Mutations in a minibinder designed against a BsuPI-related putative proteinase inhibitor

The target is a BsuPI-related putative proteinase inhibitor from Ectobacillus, or possibly one domain of it.

Target sequence: MYTFEVEARPQGSQLEVRLILTNTSENRLIMTFPSSQQFEVIISAKERQVYKYSADKMFSQALTKVELEPGETKVWKAVWKYDIPGAKEKSYKVLAELQPIEVNDESVKSGIFQKVLLVGGAKQEQ

Starting binder sequence: QTEEQQNAEDAAMYRAMLRQLKQQMKAAGKKASKQQRQQQQRQLQELRMSYIALLRQRIAEWARAA

Computed backbone of the complex, before any changes:
Amino acid sequence: MYTFEVEARPQGSQLEVRLILTNTSENRLIMTFPSSQQFEVIISAKERQVYKYSADKMFSQALTKVELEPGETKVWKAVWKYDIPGAKEKSYKVLAELQPIEVNDESVKSGIFQKVLLVGGAKQEQ
Amino acid sequence: QTEEQQNAEDAAMYRAMLRQLKQQMKAAGKKASKQQRQQQQRQLQELRMSYIALLRQRIAEWARAA
């Protein structure tokens, strides 16, 4: 058993998105990922994508793992800098997900570790 | 104290409380009444829910500090 939460933090001219996983079970949690990319964050204004975490990154194709003892928490972070026109909208849709293929040796269907948020983006200078 | 240090301390506390409850359930399981077993399961669920509430409080605190 686990808790999965997503938090978006305005920080002046940027938005930090945090994916927060805590093992609330009695047993060690082992997550296996198909590459070095373990998560994704996509931010949209209406139907227009303004940010994708993976878009400007390269990932190895090696399996990676995350191990959590009972009660332990891991945080993944993505930062979107508001230096582009999309930063001026009043609200944004944030989709955030972890992308494991296995949890404790069991296959995981896509979407199980996914949350969607609506957040206000607005910067003062516009 | 850093977020990682707080998480580690909280997790260690949670694991210690889990171990204590599991030992009590194991020791009582051979002679425990149905009512006692249900109470022990409720205690475990309450511990888990209390830990989830603590985690949510921690996350809110960290957001304010950022």

All structures and binding outcomes described here are computational estimates, and none has been measured.

The first variant carries I52→N in the binder's second helix, where isoleucine packs against the target's T3 and T24. It underperforms the starting design in silico. Asparagine hydrogen-bonds to T3 but loses T24, and the binder's R48 loses its packing on target M1 and T24. New contacts from binder W62 to target E7, R9 and R18 do not compensate, suggesting that nonpolar packing on the threonines is worth more than a hydrogen bond.

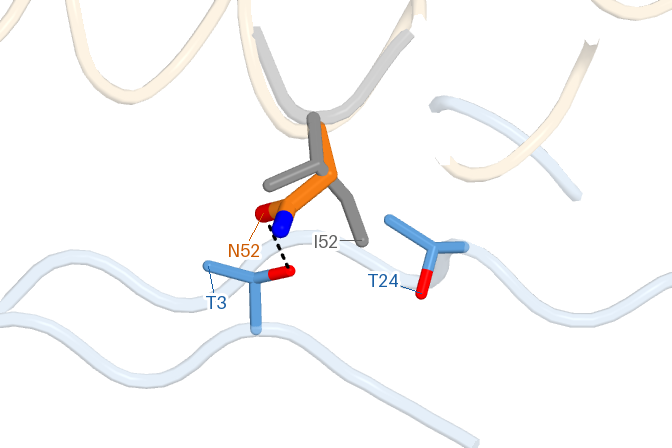
I52→N near target T3 and T24, with the old side chain in gray, the new one in orange and target residues in blue. Only one of the repeated predictions is pictured each time, with dashes for its possible hydrogen bonds; only those that persist from model to model count as bonds in the text.

One turn along the same helix, L55→Y replaces a leucine that rests on the target's T22. Predicted binding is greatly reduced, and no reliable bound structure emerges. The aromatic ring is probably too bulky for the space between the helix and the target's strand.

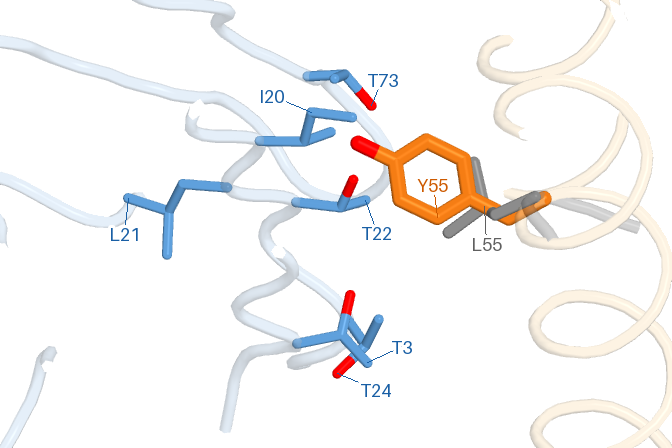
L55→Y overlaid on the earlier design's pose, near target I20, T22 and T24.

In the binder's first helix, R15→G removes an arginine that packs on target E69 and P70, hydrogen-bonds to the P70 backbone and forms a salt bridge with E72. The variant underperforms by a wide margin in silico, and its placement on the target is uncertain. Glycine can supply none of these side-chain interactions and may also destabilize the helix.

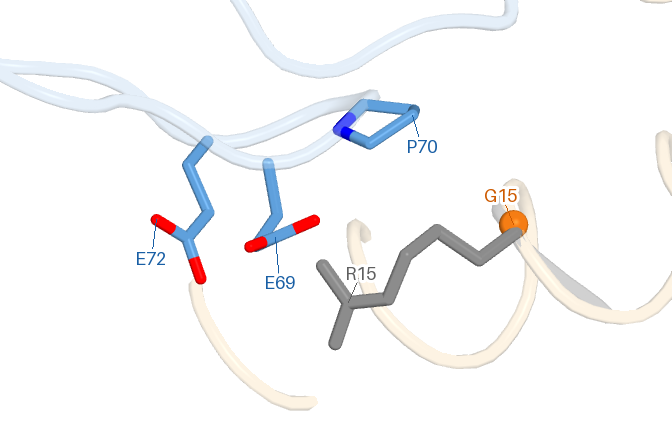
R15→G overlaid on the earlier design's pose, near target E69, P70 and E72.

The mutation L18→S alters a first-helix leucine that lies against E26 in a target loop. Predicted binding falls sharply, with no dependable pose. Serine is likely too small and polar to cover the aliphatic part of the glutamate as leucine does.

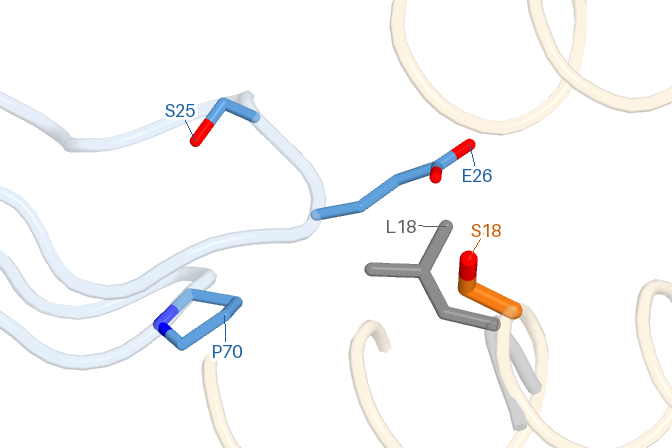
L18→S overlaid on the earlier design's pose, near target S25, E26 and P70.

Earlier in that helix, N7→R replaces an asparagine that only grazes the target's T73. The variant outperforms the starting design in silico and becomes the best design so far. Arginine packs on T73, probably helped by its longer reach. It also brings a positive charge close to the target's R18, which would normally be unfavorable, so the contacts explain the gain only in part.

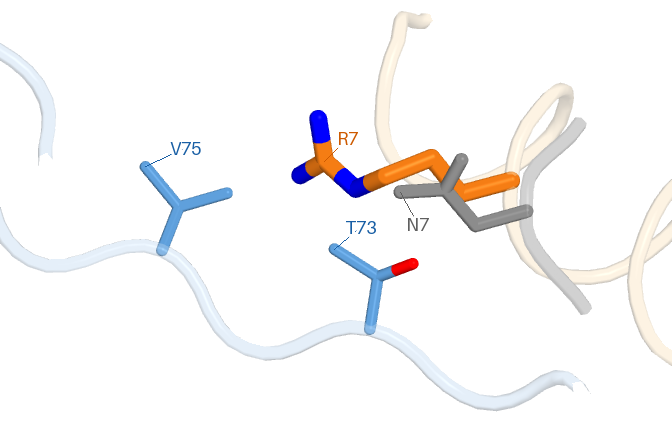
N7→R near target T73 and V75.

With R7 in place, I52→Y substitutes an aromatic ring for the isoleucine on target T3 and T24. Predicted binding is strongly reduced relative to the best design so far. Tyrosine packs on T3 alone, and binder R48 loses contact with target M1. As asparagine also loses T24, the site may depend on the compact, branched shape of isoleucine.

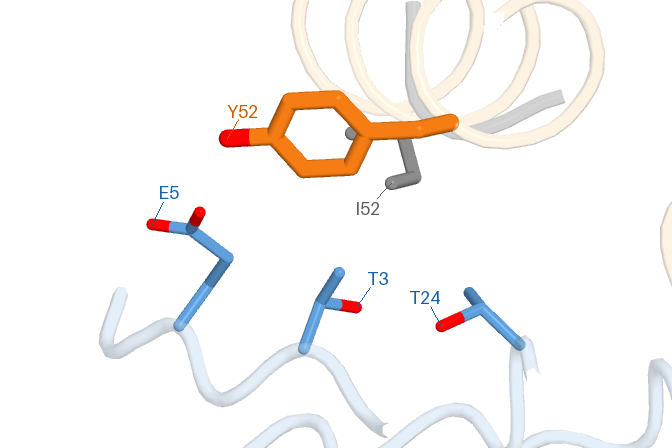
I52→Y near target T3, E5 and T24.

The mutation A11→D affects a first-helix alanine that sits against the target's G71 and E72. This variant underperforms heavily in silico, and no bound arrangement can be assigned with confidence. Aspartate probably crowds a close approach to the target backbone while placing a negative charge beside E72.

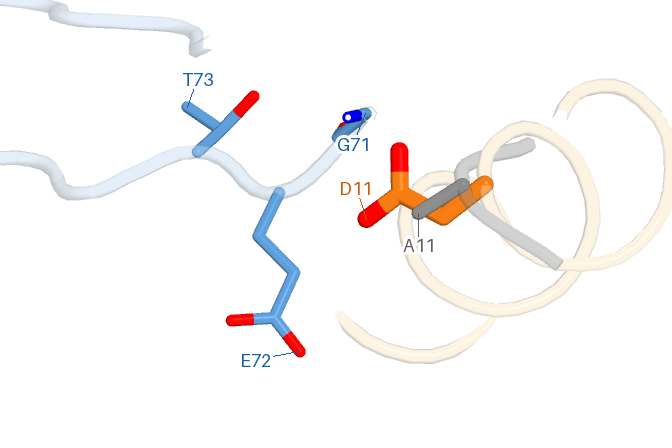
A11→D overlaid on the earlier design's pose, near target G71, E72 and T73.

In R15→Y, tyrosine replaces the binder arginine that packs on target P70, hydrogen-bonds to its backbone and pairs with E72. Predicted binding is much reduced, and the pose is unresolved. Since neither a large side chain nor glycine substitutes here, arginine's charge and flexible reach toward the backbone probably matter more than bulk.

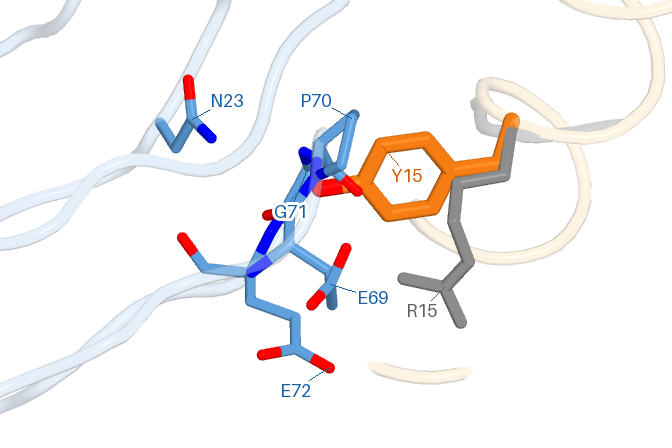
R15→Y overlaid on the earlier design's pose, near target E69, P70 and E72.

The neighboring mutation Y14→E removes a tyrosine that packs on target T24, P70 and G71 and hydrogen-bonds to the T24 backbone. The result is a large reduction in predicted binding, without a credible model of the complex. Glutamate lacks both the ring and the hydroxyl donor, and its charge is likely a poor match for this acidic region of the target.

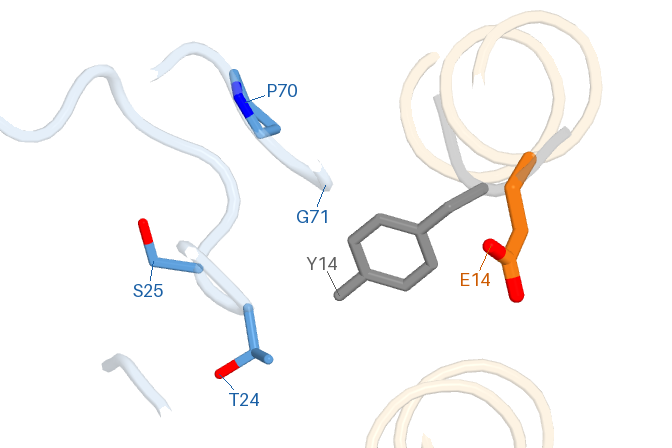
Y14→E overlaid on the earlier design's pose, near target T24, P70 and G71.

Two first-helix mutations, K22→R and M25→R, are made together. The lysine packs on the target's E26, while the methionine has no consistent target contact. Predicted binding is improved, and this variant becomes the best design so far, retaining R7. Binder R22 hydrogen-bonds to the backbone of target E26, and R25 forms a salt bridge with its side chain. Elsewhere, binder R48 gains a hydrogen bond to target T24, while R15 loses its salt bridge to target E72. Closer engagement of E26 is a plausible cause, but the contributions of the two mutations cannot be separated.

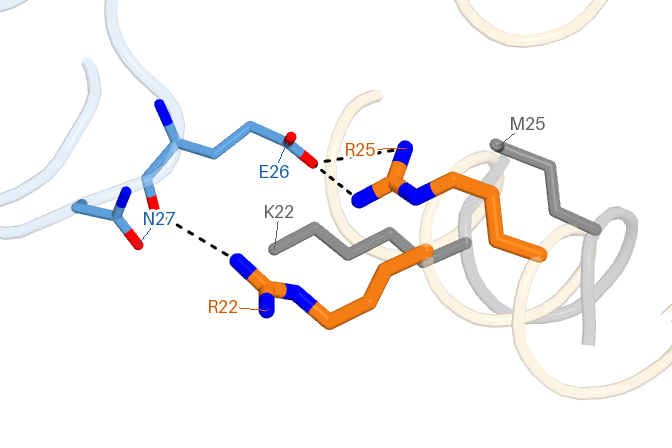
K22→R and M25→R near target E26 and N27.

In the second helix, R48→I replaces an arginine that packs on target M1 and T24 and now also hydrogen-bonds to T24. Predicted binding is essentially unchanged, and the mutation is not carried forward. Isoleucine keeps only the M1 contact, which suggests that the arginine's interactions with T24 contribute little.

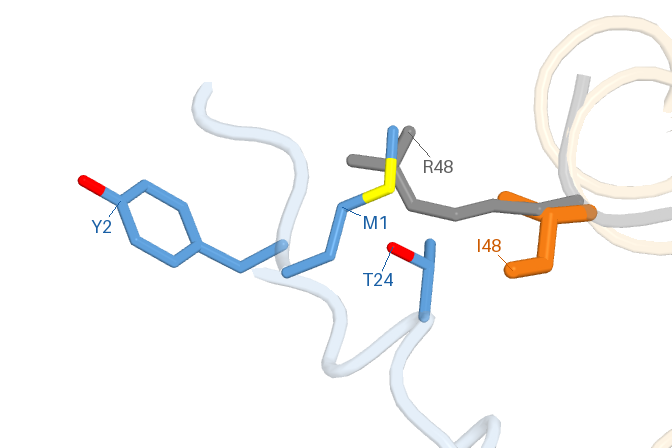
R48→I near target M1, Y2 and T24.

The mutation R15→D reverses the charge of a binder residue that, in the best design so far, packs on target P70 and hydrogen-bonds to its backbone. The variant underperforms severely in silico and yields no trustworthy pose. Aspartate cannot donate that hydrogen bond and may be repelled by target E72. Because the parent design already lacks the E72 salt bridge, arginine's value here appears to extend beyond that ion pair.

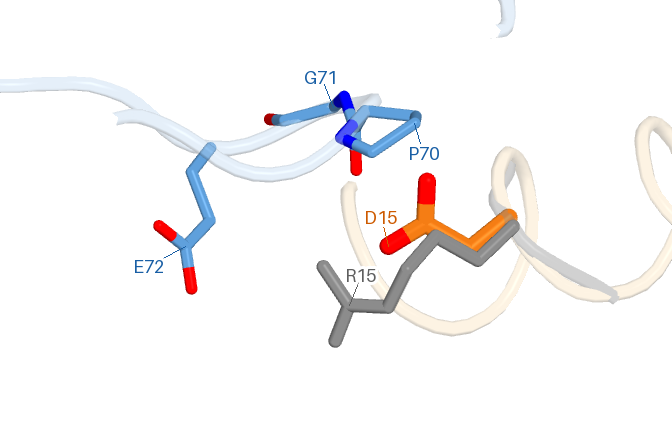
R15→D overlaid on the earlier design's pose, near target P70, G71 and E72.

With I52→M, a flexible nonpolar side chain replaces the binder isoleucine that contacts target T3 and T24. Predicted binding drops substantially. Methionine touches only T3, and the hydrogen bond from binder R48 shifts to the backbone of target T24. Hydrophobicity alone is apparently insufficient. Asparagine, tyrosine and methionine all lack isoleucine's beta branch, and the two longer residues fare worst, consistent with a tight requirement for shape.

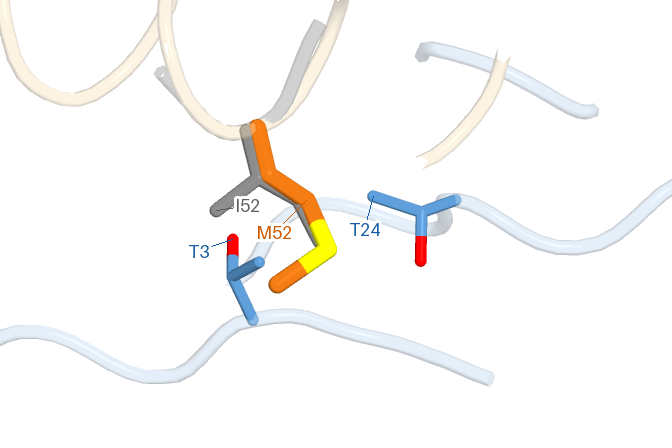
I52→M near target T3 and T24.

The mutation R7→H changes the binder arginine that packs on target T73 and lies near the like-charged target R18. It underperforms the best design so far in silico, and R7 is kept. Histidine preserves the T73 contact and avoids the charge pairing, while binder A11 and R15 regain their contacts with target E72, so the contacts do not account for the loss. Arginine's advantage over both asparagine and histidine may reflect its length or a general attraction to the target's many glutamates.

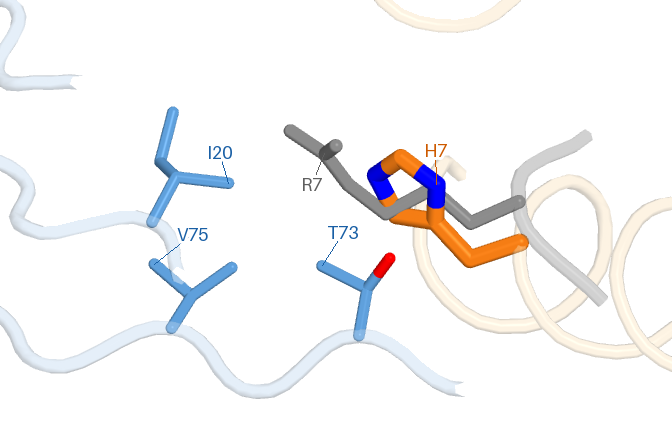
R7→H near target I20, T73 and V75.

In R48→T, a small polar residue replaces the binder arginine that contacts target M1 and T24. Predicted binding stays about the same, so R48 remains. Threonine packs only on M1, and farther along the helix, binder I59 gains contact with target E7 and W62 with target E7 and A8. Together with the isoleucine variant, this suggests that position 48 needs neither a charge nor a long side chain.

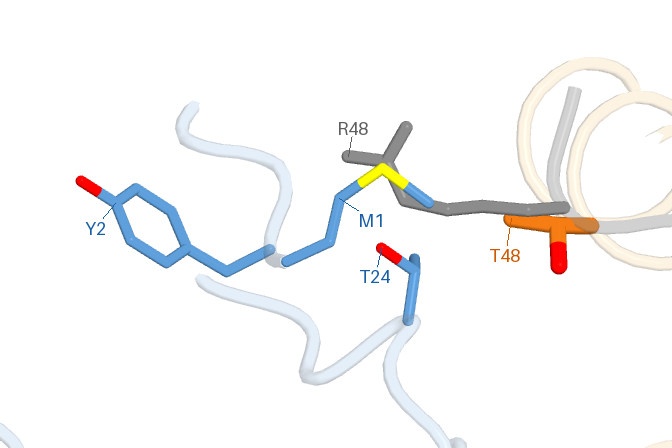
R48→T near target M1, Y2 and T24.

Near the end of the second helix, A63→L enlarges an alanine that makes only marginal contact with the target's E7. The variant outperforms the best design so far in silico and takes its place. Leucine packs on E7, as do binder I59 and W62, and the W62 backbone hydrogen-bonds to target R9. The larger side chain probably helps seat this end of the helix on the target's strand.

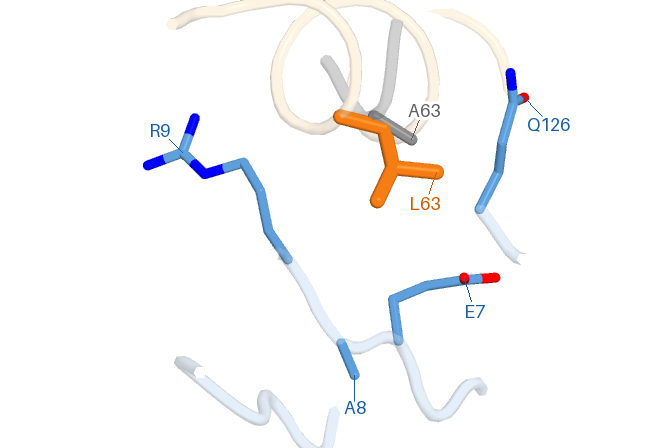
A63→L near target E7, A8 and R9.

The best design overall combines N7→R, K22→R, M25→R and A63→L. Its predicted binding is greatly improved over that of the starting design, and its interface is modelled with confidence.

Final binder sequence: QTEEQQRAEDAAMYRAMLRQLRQQRKAAGKKASKQQRQQQQRQLQELRMSYIALLRQRIAEWLRAA

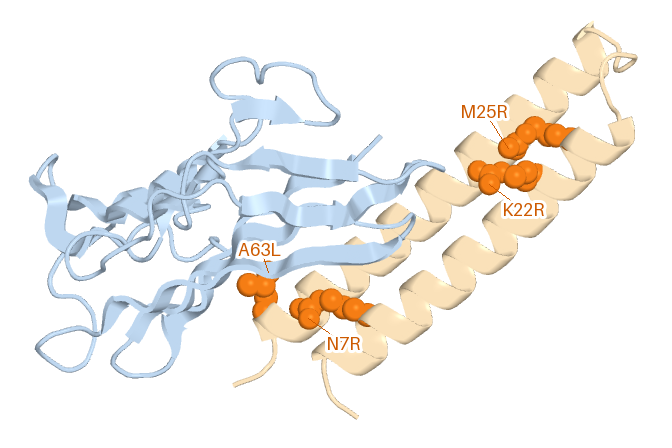
The final complex, with the target in pale blue, the binder in pale orange and the side chains that differ from the start as orange spheres.

For this target, the predictions favor two helices with a closely fitted set of central residues. On the first helix, these are a small residue at 11 against target G71, a tyrosine at 14 that packs on target T24 and bonds to its backbone, an arginine at 15 for target P70 and E72, and a leucine at 18 against target E26. On the second, they are leucine at 55 over target T22 and isoleucine at 52 over target T3. The final model also pairs binder E3 with target R18, binder R56 with target E5 and binder Y51 with the target's G71 backbone, although these positions are not varied.

The predicted gains come from the periphery: arginine at binder position 7 beside target T73, arginines at 22 and 25 near target E26, and leucine at 63 on target E7. Of the arginine pair, only R25 keeps a steady target contact in the final model. Binder position 48 tolerates isoleucine or threonine. The predictions disfavor acidic residues at 11, 14 and 15, glycine or tyrosine at 15, a small polar residue at 18, an aromatic ring at 55, and polar or longer side chains in place of isoleucine at 52.